Client: An arginine on a helix of my target, a stress-response A/B barrel domain-containing protein from Actinomycetes, faces a glutamate on my nanobody. What surrounds that pair?

The target sequence is: MFRHVVMFTWTEAATEDQKTEVATRLRELPAVIGELRDYVVGADAGINEGNYDFAVVADFDSPEDYLVYRDHPTHRAVIAEFIAPIVASRAAVQYAF

The starting nanobody is: DVQLVESGGGLVQPGGSLRLSCAASGFTFSDSIMGWFRQAPGKEREFIGGIWSGSGSTYYAVSVKGRFTISRDNSKNTLYLQMNSLRPEDTAVYYCAAEDVDTDDVANFFGYWGQGTLVTVSS

The two are predicted to dock like this:
């Protein structure tokens, strides 16, 4: 199994509707990207100061299946149209398990 | 080296129109998603809209939808922003941005930037 974990912070100009749209559009991806074995996204709960704002956990059978997801035109459209407009920073880690 | 050079900024009265240009070099322009951003004094940079690669479809921030139009001319490696019905709140430095096709970092999806051109909307 291969796990891709990414977190984002949003710009101060990002609206709640924009943030919600990101989550909505990402949750549609498993229906069109068969390589996604498990796919969970969510906004930070706001309990601790200093956390990132949003997280994605995506599981694949292999790194090769992650690359299909990475380059998938529907995933790229979500990035270009909904995430890139409001993202401030990114952190990521990927590992086999 | 990737270069983006904006032009066409200036002073315009409310309700006026202005067309910005962005001359691009150092990458395959027709393969890249392009975008426009702006930064008003004392504010964070704001996304205005983008255009898909090729003859590509466009998408816009709510604040400018219906007033601004993005187009591209791949034969001239040039991106355009047509701004109509300009308002004082449109006053900002306008930046052209290009997709960095070699990055996996979504925060650097638009990885190349111009120096900006100032648009002032004032009576």
């Amino acid at each position: 199994m291969f796990r891709h974990v990414v977190m984002f912070t949003w710009t101060e100009a990002a609206t709640e509707d924009q943030k919600t749209e990101v989550a909505t559009r990402l949750r549609e991806l498993p229906a069109v990207i068969g390589e996604l074995r498990d796919y969970v996204v969510g906004a930070d709960a706001g309990i601790n100061e200093g956390n990132y704002d949003f997280a994605v956990v995506a599981d694949f059978d292999s790194p090769e299946d992650y690359l299909v997801y990475r380059d998938h035109p529907t995933h790229r459209a979500v990035i270009a149209e909904f995430i890139a407009p409001i993202v401030a920073s990114r952190a990521a880690v990927q590992y086999a398990f | 080296d990737v270069q983006l050079v904006e032009s066409g900024g200036g002073l315009v009265q409310p309700g006026g129109s202005l067309r910005l240009s962005c001359a691009a070099s150092g990458f395959t322009f027709s393969d890249s998603i392009m975008g426009w951003f702006r930064q008003a004094p004392g504010k964070e940079r704001e996304f205005i809209g983008g255009i898909w690669s090729g003859s590509g479809s466009t998408y816009y921030a709510v604040s400018v939808k219906g007033r601004f139009t993005i187009s591209r001319d791949n034969s001239k490696n040039t991106l355009y922003l047509q701004m109509n019905s300009l308002r004082p709140e449109d006053t900002a430095v306008y930046y052209c941005a290009a997709e960095d096709v070699d990055t996996d970092d979504v925060a650097n999806f638009f990885g190349y930037w111009g120096q900006g051109t100032l648009v002032t909307v004032s009576s």

Consultant: Every structure and binding outcome here is a computational prediction from a model, not a measured result. With each chain numbered sequentially, not by an antibody scheme, your pair is target R76 and binder E99, in CDR3. In that loop, D104 pairs with target R70, V106 rests against target F8, I79 and I83, and A107 and F109 add nonpolar contact. In CDR2, W52 and Y59 cover the target helix around A80 and E81.

Client: What does A107->V do in trial 1?

Consultant: The variant is less likely to bind, by the model, so the start remains the parent, the design the next trial builds on. Binder A107 lies against target V87 and S89, where a loop runs into a strand. Valine adds branched bulk, but the variant has no reliable placement, so contacts cannot explain the loss.

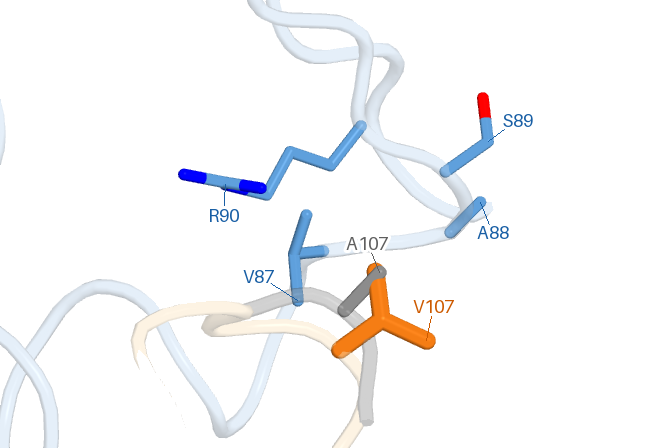
Binder A107->V is shown with the old side chain gray, the new one orange, and target V87, A88, S89 and R90 blue. These views use one predicted model apiece and draw its polar contacts as dashes; the text counts only contacts that most of the models share.

Client: And W52->N/D100->N/A107->V in trial 2?

Consultant: By the model, this design is far more likely to bind, and it becomes the parent. Binder W52 touches target A77, A80 and E81 and hydrogen bonds to E81, whereas the smaller N52 keeps only A77. Binder position 100 sheds a charge, with no stable contact before or after, and V107 meets the same residues as alanine.

Elsewhere, binder I33 settles against target R76 and A80, and binder D102 gains a backbone hydrogen bond with target R70. Binder D104 loses its R70 salt bridge, Y59 loses its hydrogen bond to target A80, and framework E44 no longer lies near the like charge of target E12. The interface seems to resettle, but no single substitution can take the credit.

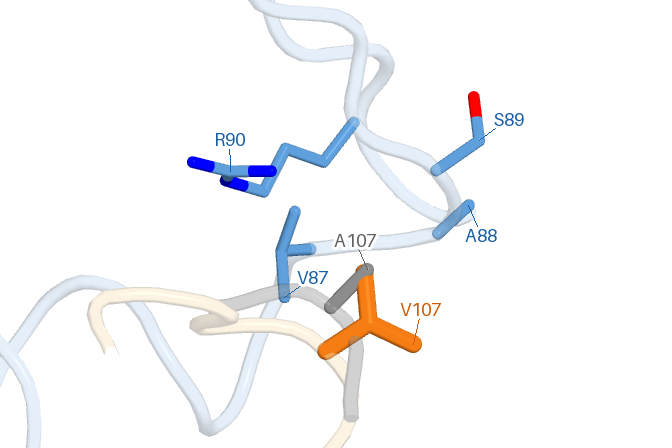
Binder A107->V appears beside target V87, A88, S89 and R90.

Client: Trial 3 adds a hydroxyl, with F109->Y.

Consultant: That leaves the design far less likely to bind, by the model. Either ring in CDR3 lies on target I79 and A80, so the contacts do not explain the drop. Possibly this nonpolar patch buries the hydroxyl without offering it a partner.

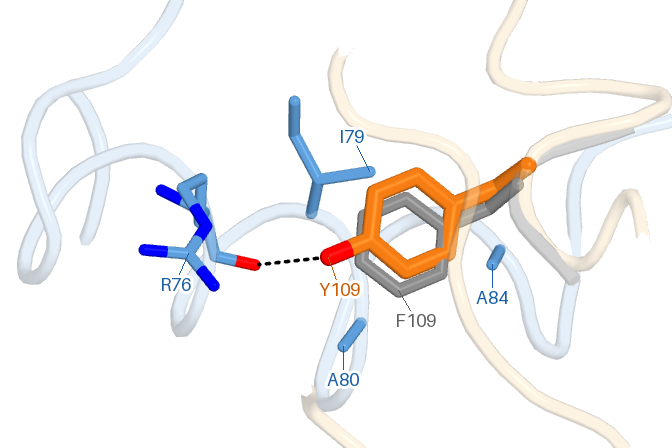
Binder F109->Y is drawn with target R76, I79, A80 and A84.

Client: What about D104->Y/D105->Y in trial 4?

Consultant: The model rates it far less likely to bind. In the parent, binder D104 hydrogen bonds to target H4 and Y66, leans on R70, and makes a salt bridge and a backbone hydrogen bond with R90. Binder D105 only grazes R90. The variant finds no dependable pose. Trading small acids for large rings beside arginines is a plausible cause, though the two effects cannot be separated.

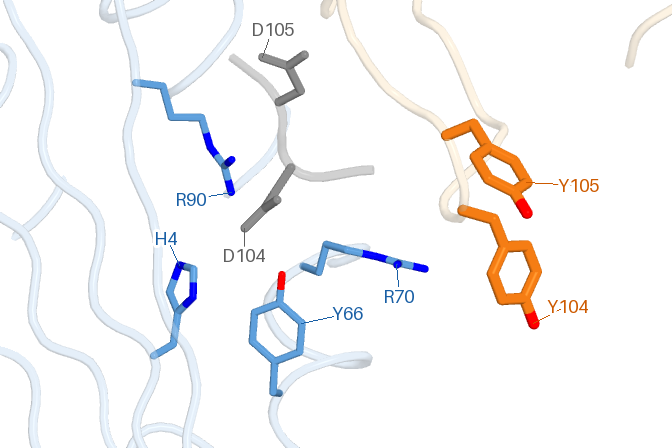
Binder D104->Y/D105->Y is laid onto the parent's pose, near target H4, Y66, R70 and R90.

Client: Trial 5 combines G56->D/E99->D/V106->F.

Consultant: This combination is far less likely to bind, by the model. Binder G56, in CDR2, has no lasting contact, E99 pairs with target R76, and V106 nestles among target F8, I79, I83 and V87. The new contacts are uncertain. Aspartate may be too short to reach R76, or phenylalanine too large for that hydrophobic pocket.

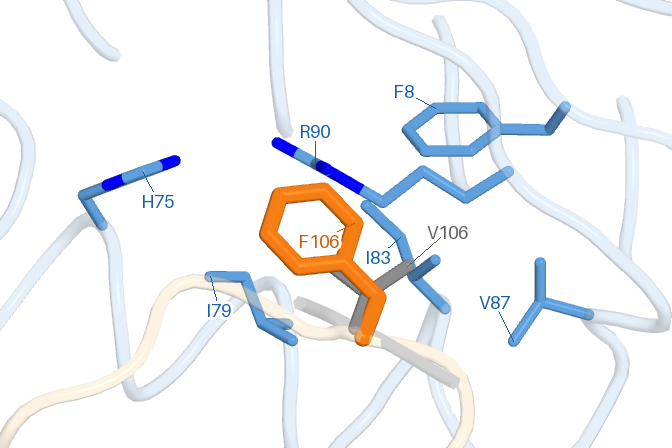
Binder V106->F is shown among target F8, H75, I79, I83, V87 and R90.

Client: How does trial 6, S32->G/E99->Y/D104->Y, fare?

Consultant: It comes out of the model far less likely to bind. Binder S32, in CDR1, merely brushes target R76, but E99 and D104 form salt bridges with target R76 and R90. No trustworthy pose emerges, perhaps because neutral tyrosines cannot replace those charges.

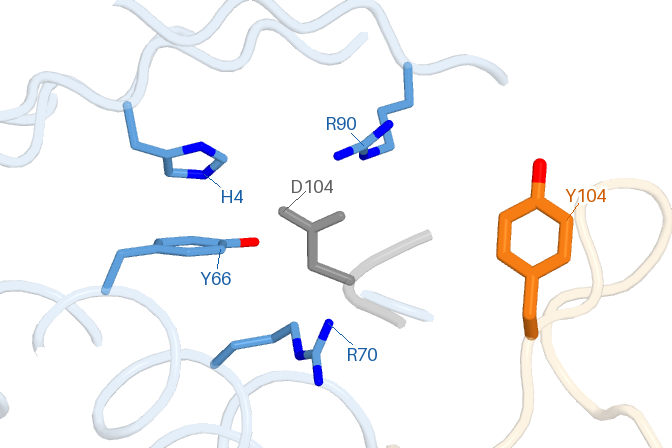
Binder D104->Y is overlaid on the parent's pose, with target H4, Y66, R70 and R90.

Client: And V107->I in trial 7?

Consultant: With isoleucine the design is more likely to bind, by the model, and becomes the parent. Binder I107 keeps valine's contacts with target V87 and S89 and also reaches R90. The extra carbon probably covers more of the strand, where even an arginine offers a nonpolar stem.

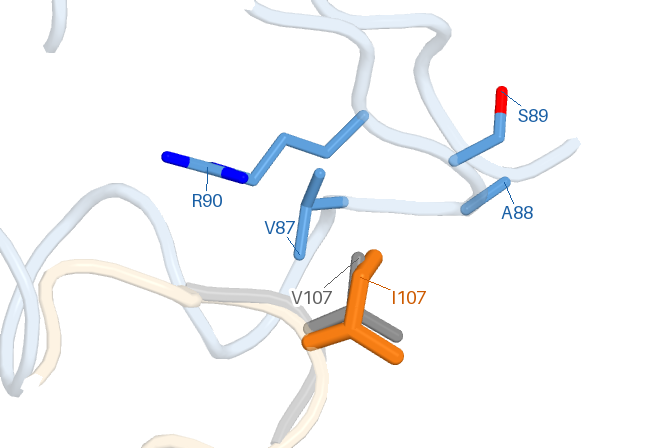
Binder V107->I lies alongside target V87, A88, S89 and R90.

Client: Trial 8 makes V101->K/D102->E.

Consultant: The model finds this design more likely to bind, and both CDR3 substitutions carry forward. Binder K101 skims target R76, where valine has no stable contact. Binder D102 forms a salt bridge with target R70 but sits near the negative D71; E102 has neither feature and keeps the backbone hydrogen bond with R70. Binder D104 also loses its bond to target H4. Reduced repulsion may contribute, but neither substitution is tested alone.

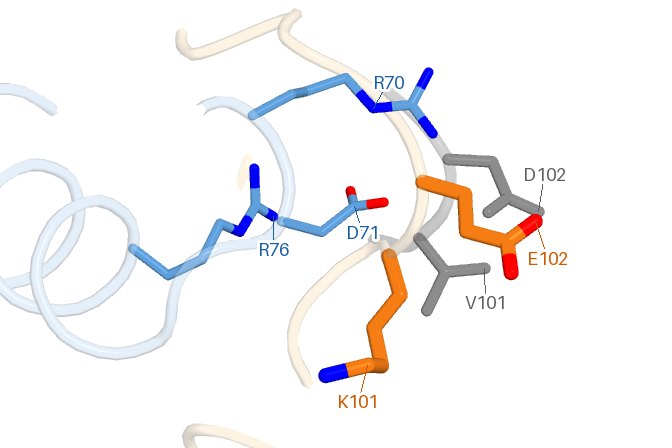
Binder V101->K/D102->E is drawn near target R70, D71 and R76.

Client: What happens with Y59->R/T103->D/I107->F in trial 9?

Consultant: The result is far less likely to bind, by the model. In the parent, Y59 covers target A80 and E81, T103 has a backbone hydrogen bond with target R76, and I107 lies along the strand. The variant cannot be placed with confidence. A rigid ring at 107 may fit poorly, but any of the three could be responsible.

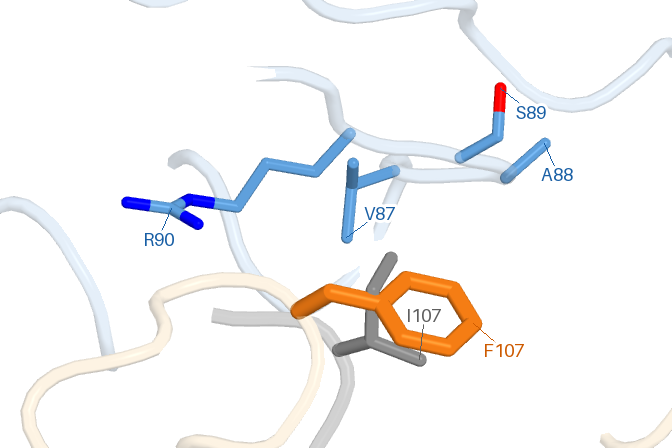
Binder I107->F appears with target V87, A88, S89 and R90.

Client: Trial 10 pairs V106->F/I107->V.

Consultant: By the model, that pair makes the design far less likely to bind. Binder F106 still meets target F8, I79 and I83 but loses V87, while V107 gives up target R90. This undoes the substitution from trial 7, and the ring may also sit less snugly than valine.

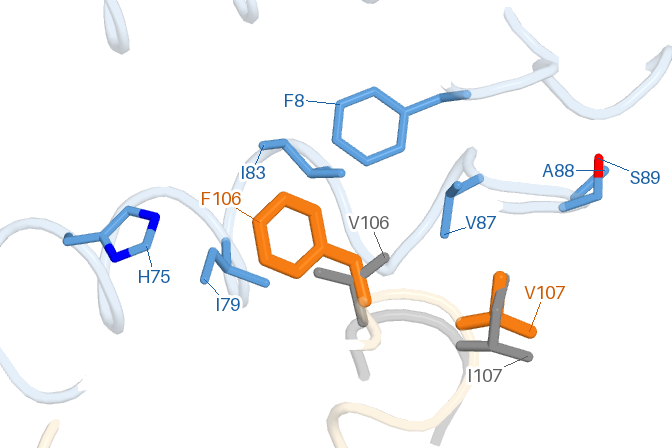
Binder V106->F/I107->V is shown with target residues including F8, I79, I83, V87 and S89.

Client: And S32->A/V106->F/I107->V in trial 11?

Consultant: Again the model judges it far less likely to bind than the parent. Binder position 32 has no steady partner as serine or alanine. Positions 106 and 107 lose the same contacts as in trial 10, and E102 loses its backbone bond with target R70.

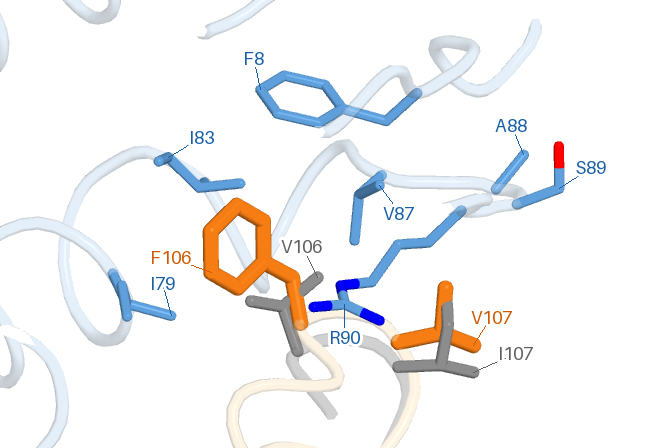
Binder V106->F/I107->V faces target residues including F8, I79, I83, V87 and R90.

Client: What does D105->A do in trial 12?

Consultant: That alone makes the design far less likely to bind, by the model. Aspartate and alanine both hardly reach target R90, so direct contact does not explain it. Binder E102 does lose its backbone bond with target R70, hinting that D105 helps shape CDR3. Its charge may also suit the nearby arginines.

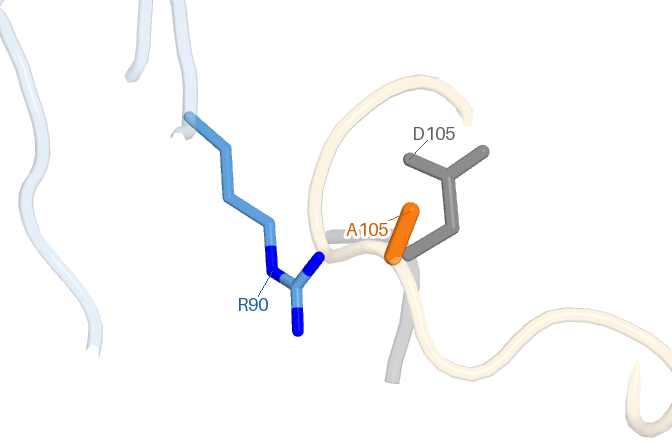
Binder D105->A is drawn next to target R90.

Client: Trial 13 is N52->T/Y59->W/D104->Y.

Consultant: This variant is far less likely to bind, in the model's view. Binder T52 retains only a light touch on target A77, and W59 covers A80 and E81 as tyrosine does. Binder Y104 touches and hydrogen bonds to target R70 but lacks aspartate's links to Y66 and R90. Although binder V106 gains contact with R90, N100 and T103 lose their backbone bonds with target R76, as does E102 with R70. The bulkier residue at 104 may be displacing the loop.

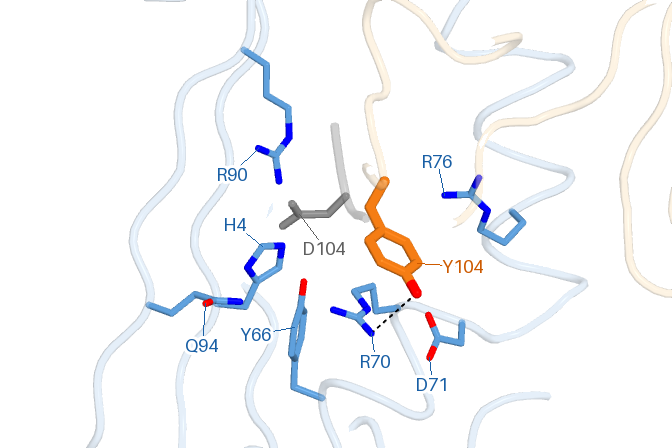
Binder D104->Y is shown among target residues including H4, Y66, R70, R76 and R90.

Client: How about N100->D/K101->R/V106->F in trial 14?

Consultant: The model makes it far less likely to bind. Binder position 100 keeps its backbone bond with target R76, but R101 puts positive charge close to that arginine, which lysine only skims. Binder F106 again loses target V87. Both repulsion and a poorer pocket fit could contribute.

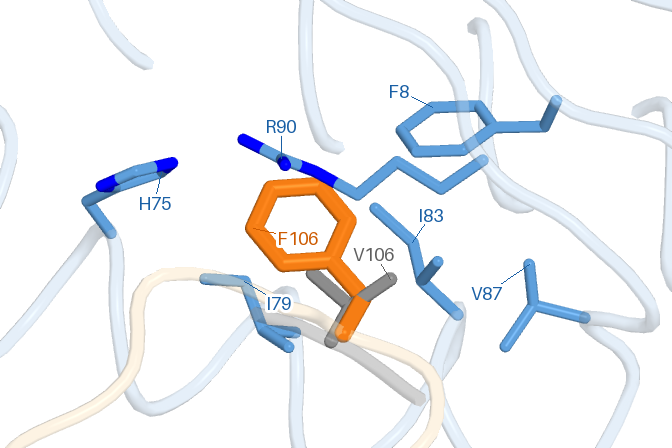
Binder V106->F appears amid target F8, H75, I79, I83, V87 and R90.

Client: And D105->G in trial 15?

Consultant: With glycine, the design is far less likely to bind, by the model. Binder D105 has only its glancing contact with target R90, yet the variant has no reliable pose. Since alanine also fares badly, losing aspartate is a likelier explanation than glycine's flexibility alone.

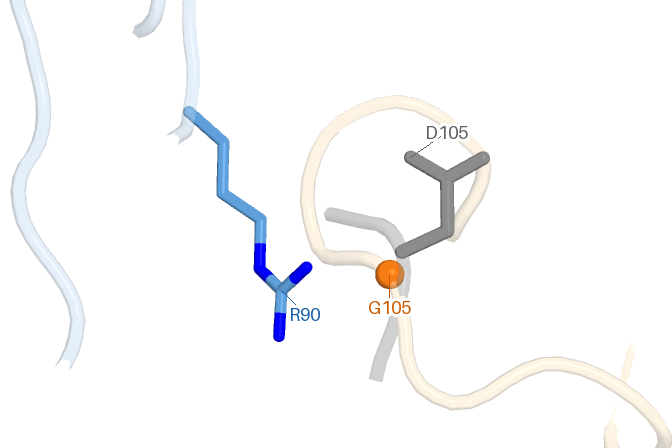
Binder D105->G is shown beside target R90.

Client: Trial 16 tries Y59->W/E102->R.

Consultant: It is about as likely to bind as the parent, by the model, so the parent stays. Binder W59 keeps the contacts with target A80 and E81, suggesting that either aromatic ring can serve. Binder R102 loses the backbone bond and just brushes target R70 and D71. Binder D104 loses its bond to target Y66 and its packing against R70, but keeps its links to R90.

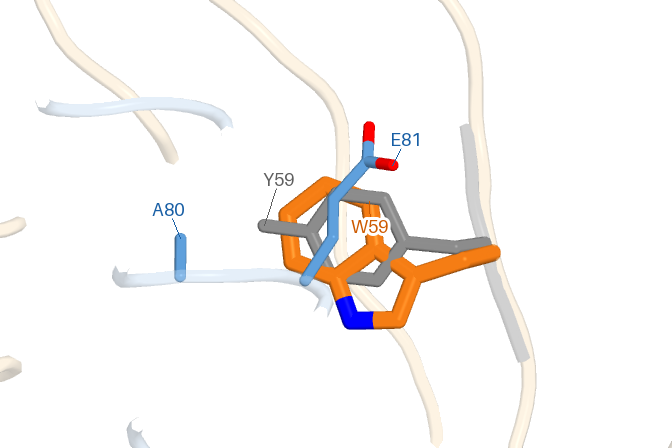
Binder Y59->W is drawn with target A80 and E81.

Client: What comes of T103->D/D104->F in trial 17?

Consultant: By the model, the design is far less likely to bind. Binder D103 lacks threonine's backbone bond with target R76. Binder F104 lies against target R70, H75 and I79, giving up the polar links to Y66 and R90. Binder V106 trades target I83 and V87 for R90, and E102 loses its bond with R70. The new ring contacts apparently cannot make up for this rearrangement.

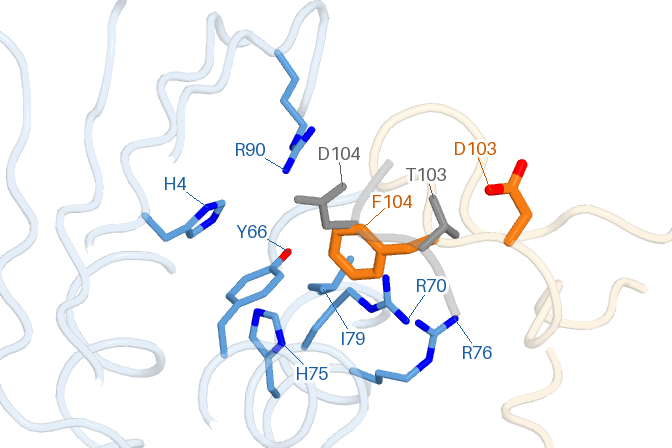
Binder T103->D/D104->F is shown with target H4, Y66, R70, H75, R76, I79 and R90.

Client: Which design is best overall?

Consultant: The one from trial 8, which is far more likely to bind than the start, by the model, and has a confidently predicted interface. It carries W52->N/D100->N/V101->K/D102->E/A107->I.

Its sequence is: DVQLVESGGGLVQPGGSLRLSCAASGFTFSDSIMGWFRQAPGKEREFIGGINSGSGSTYYAVSVKGRFTISRDNSKNTLYLQMNSLRPEDTAVYYCAAENKETDDVINFFGYWGQGTLVTVSS

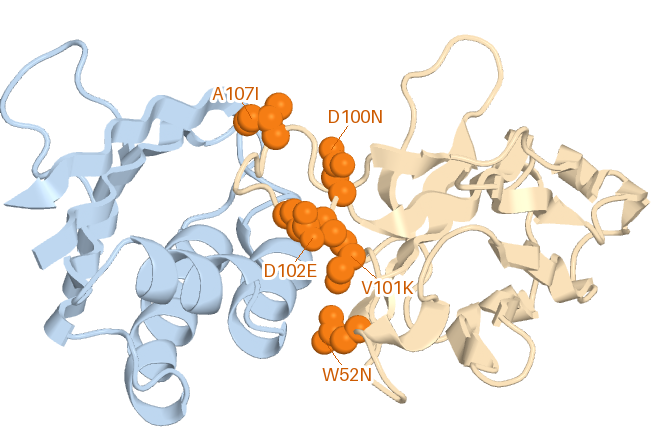
The whole final complex shows the target in pale blue, the binder in pale orange, and side chains that differ from the start as orange spheres.

Client: So what does this target want from a binder?

Consultant: The predictions favor a CDR3 that meets the target's arginines with acids and backbone hydrogen bonds. Binder E99 pairs with target R76 and binder D104 with target R90, while N100, E102 and T103 make backbone bonds with target R76 or R70. Aspartate is also favored at binder 105, despite its scant contact.

Beside these, the predictions favor closely fitted nonpolar side chains: valine at 106 in the pocket of target F8, I79, I83 and V87, isoleucine at 107 along the strand, and phenylalanine at 109 on the helix. Binder I33, the compact N52 and an aromatic residue at 59 cover more of that helix.

They disfavor tyrosine at binder 109 and alanine or glycine at 105, each tested alone. They also argue against aromatic rings at 104 or 106 and against replacing E99, although that evidence comes only from combined substitutions.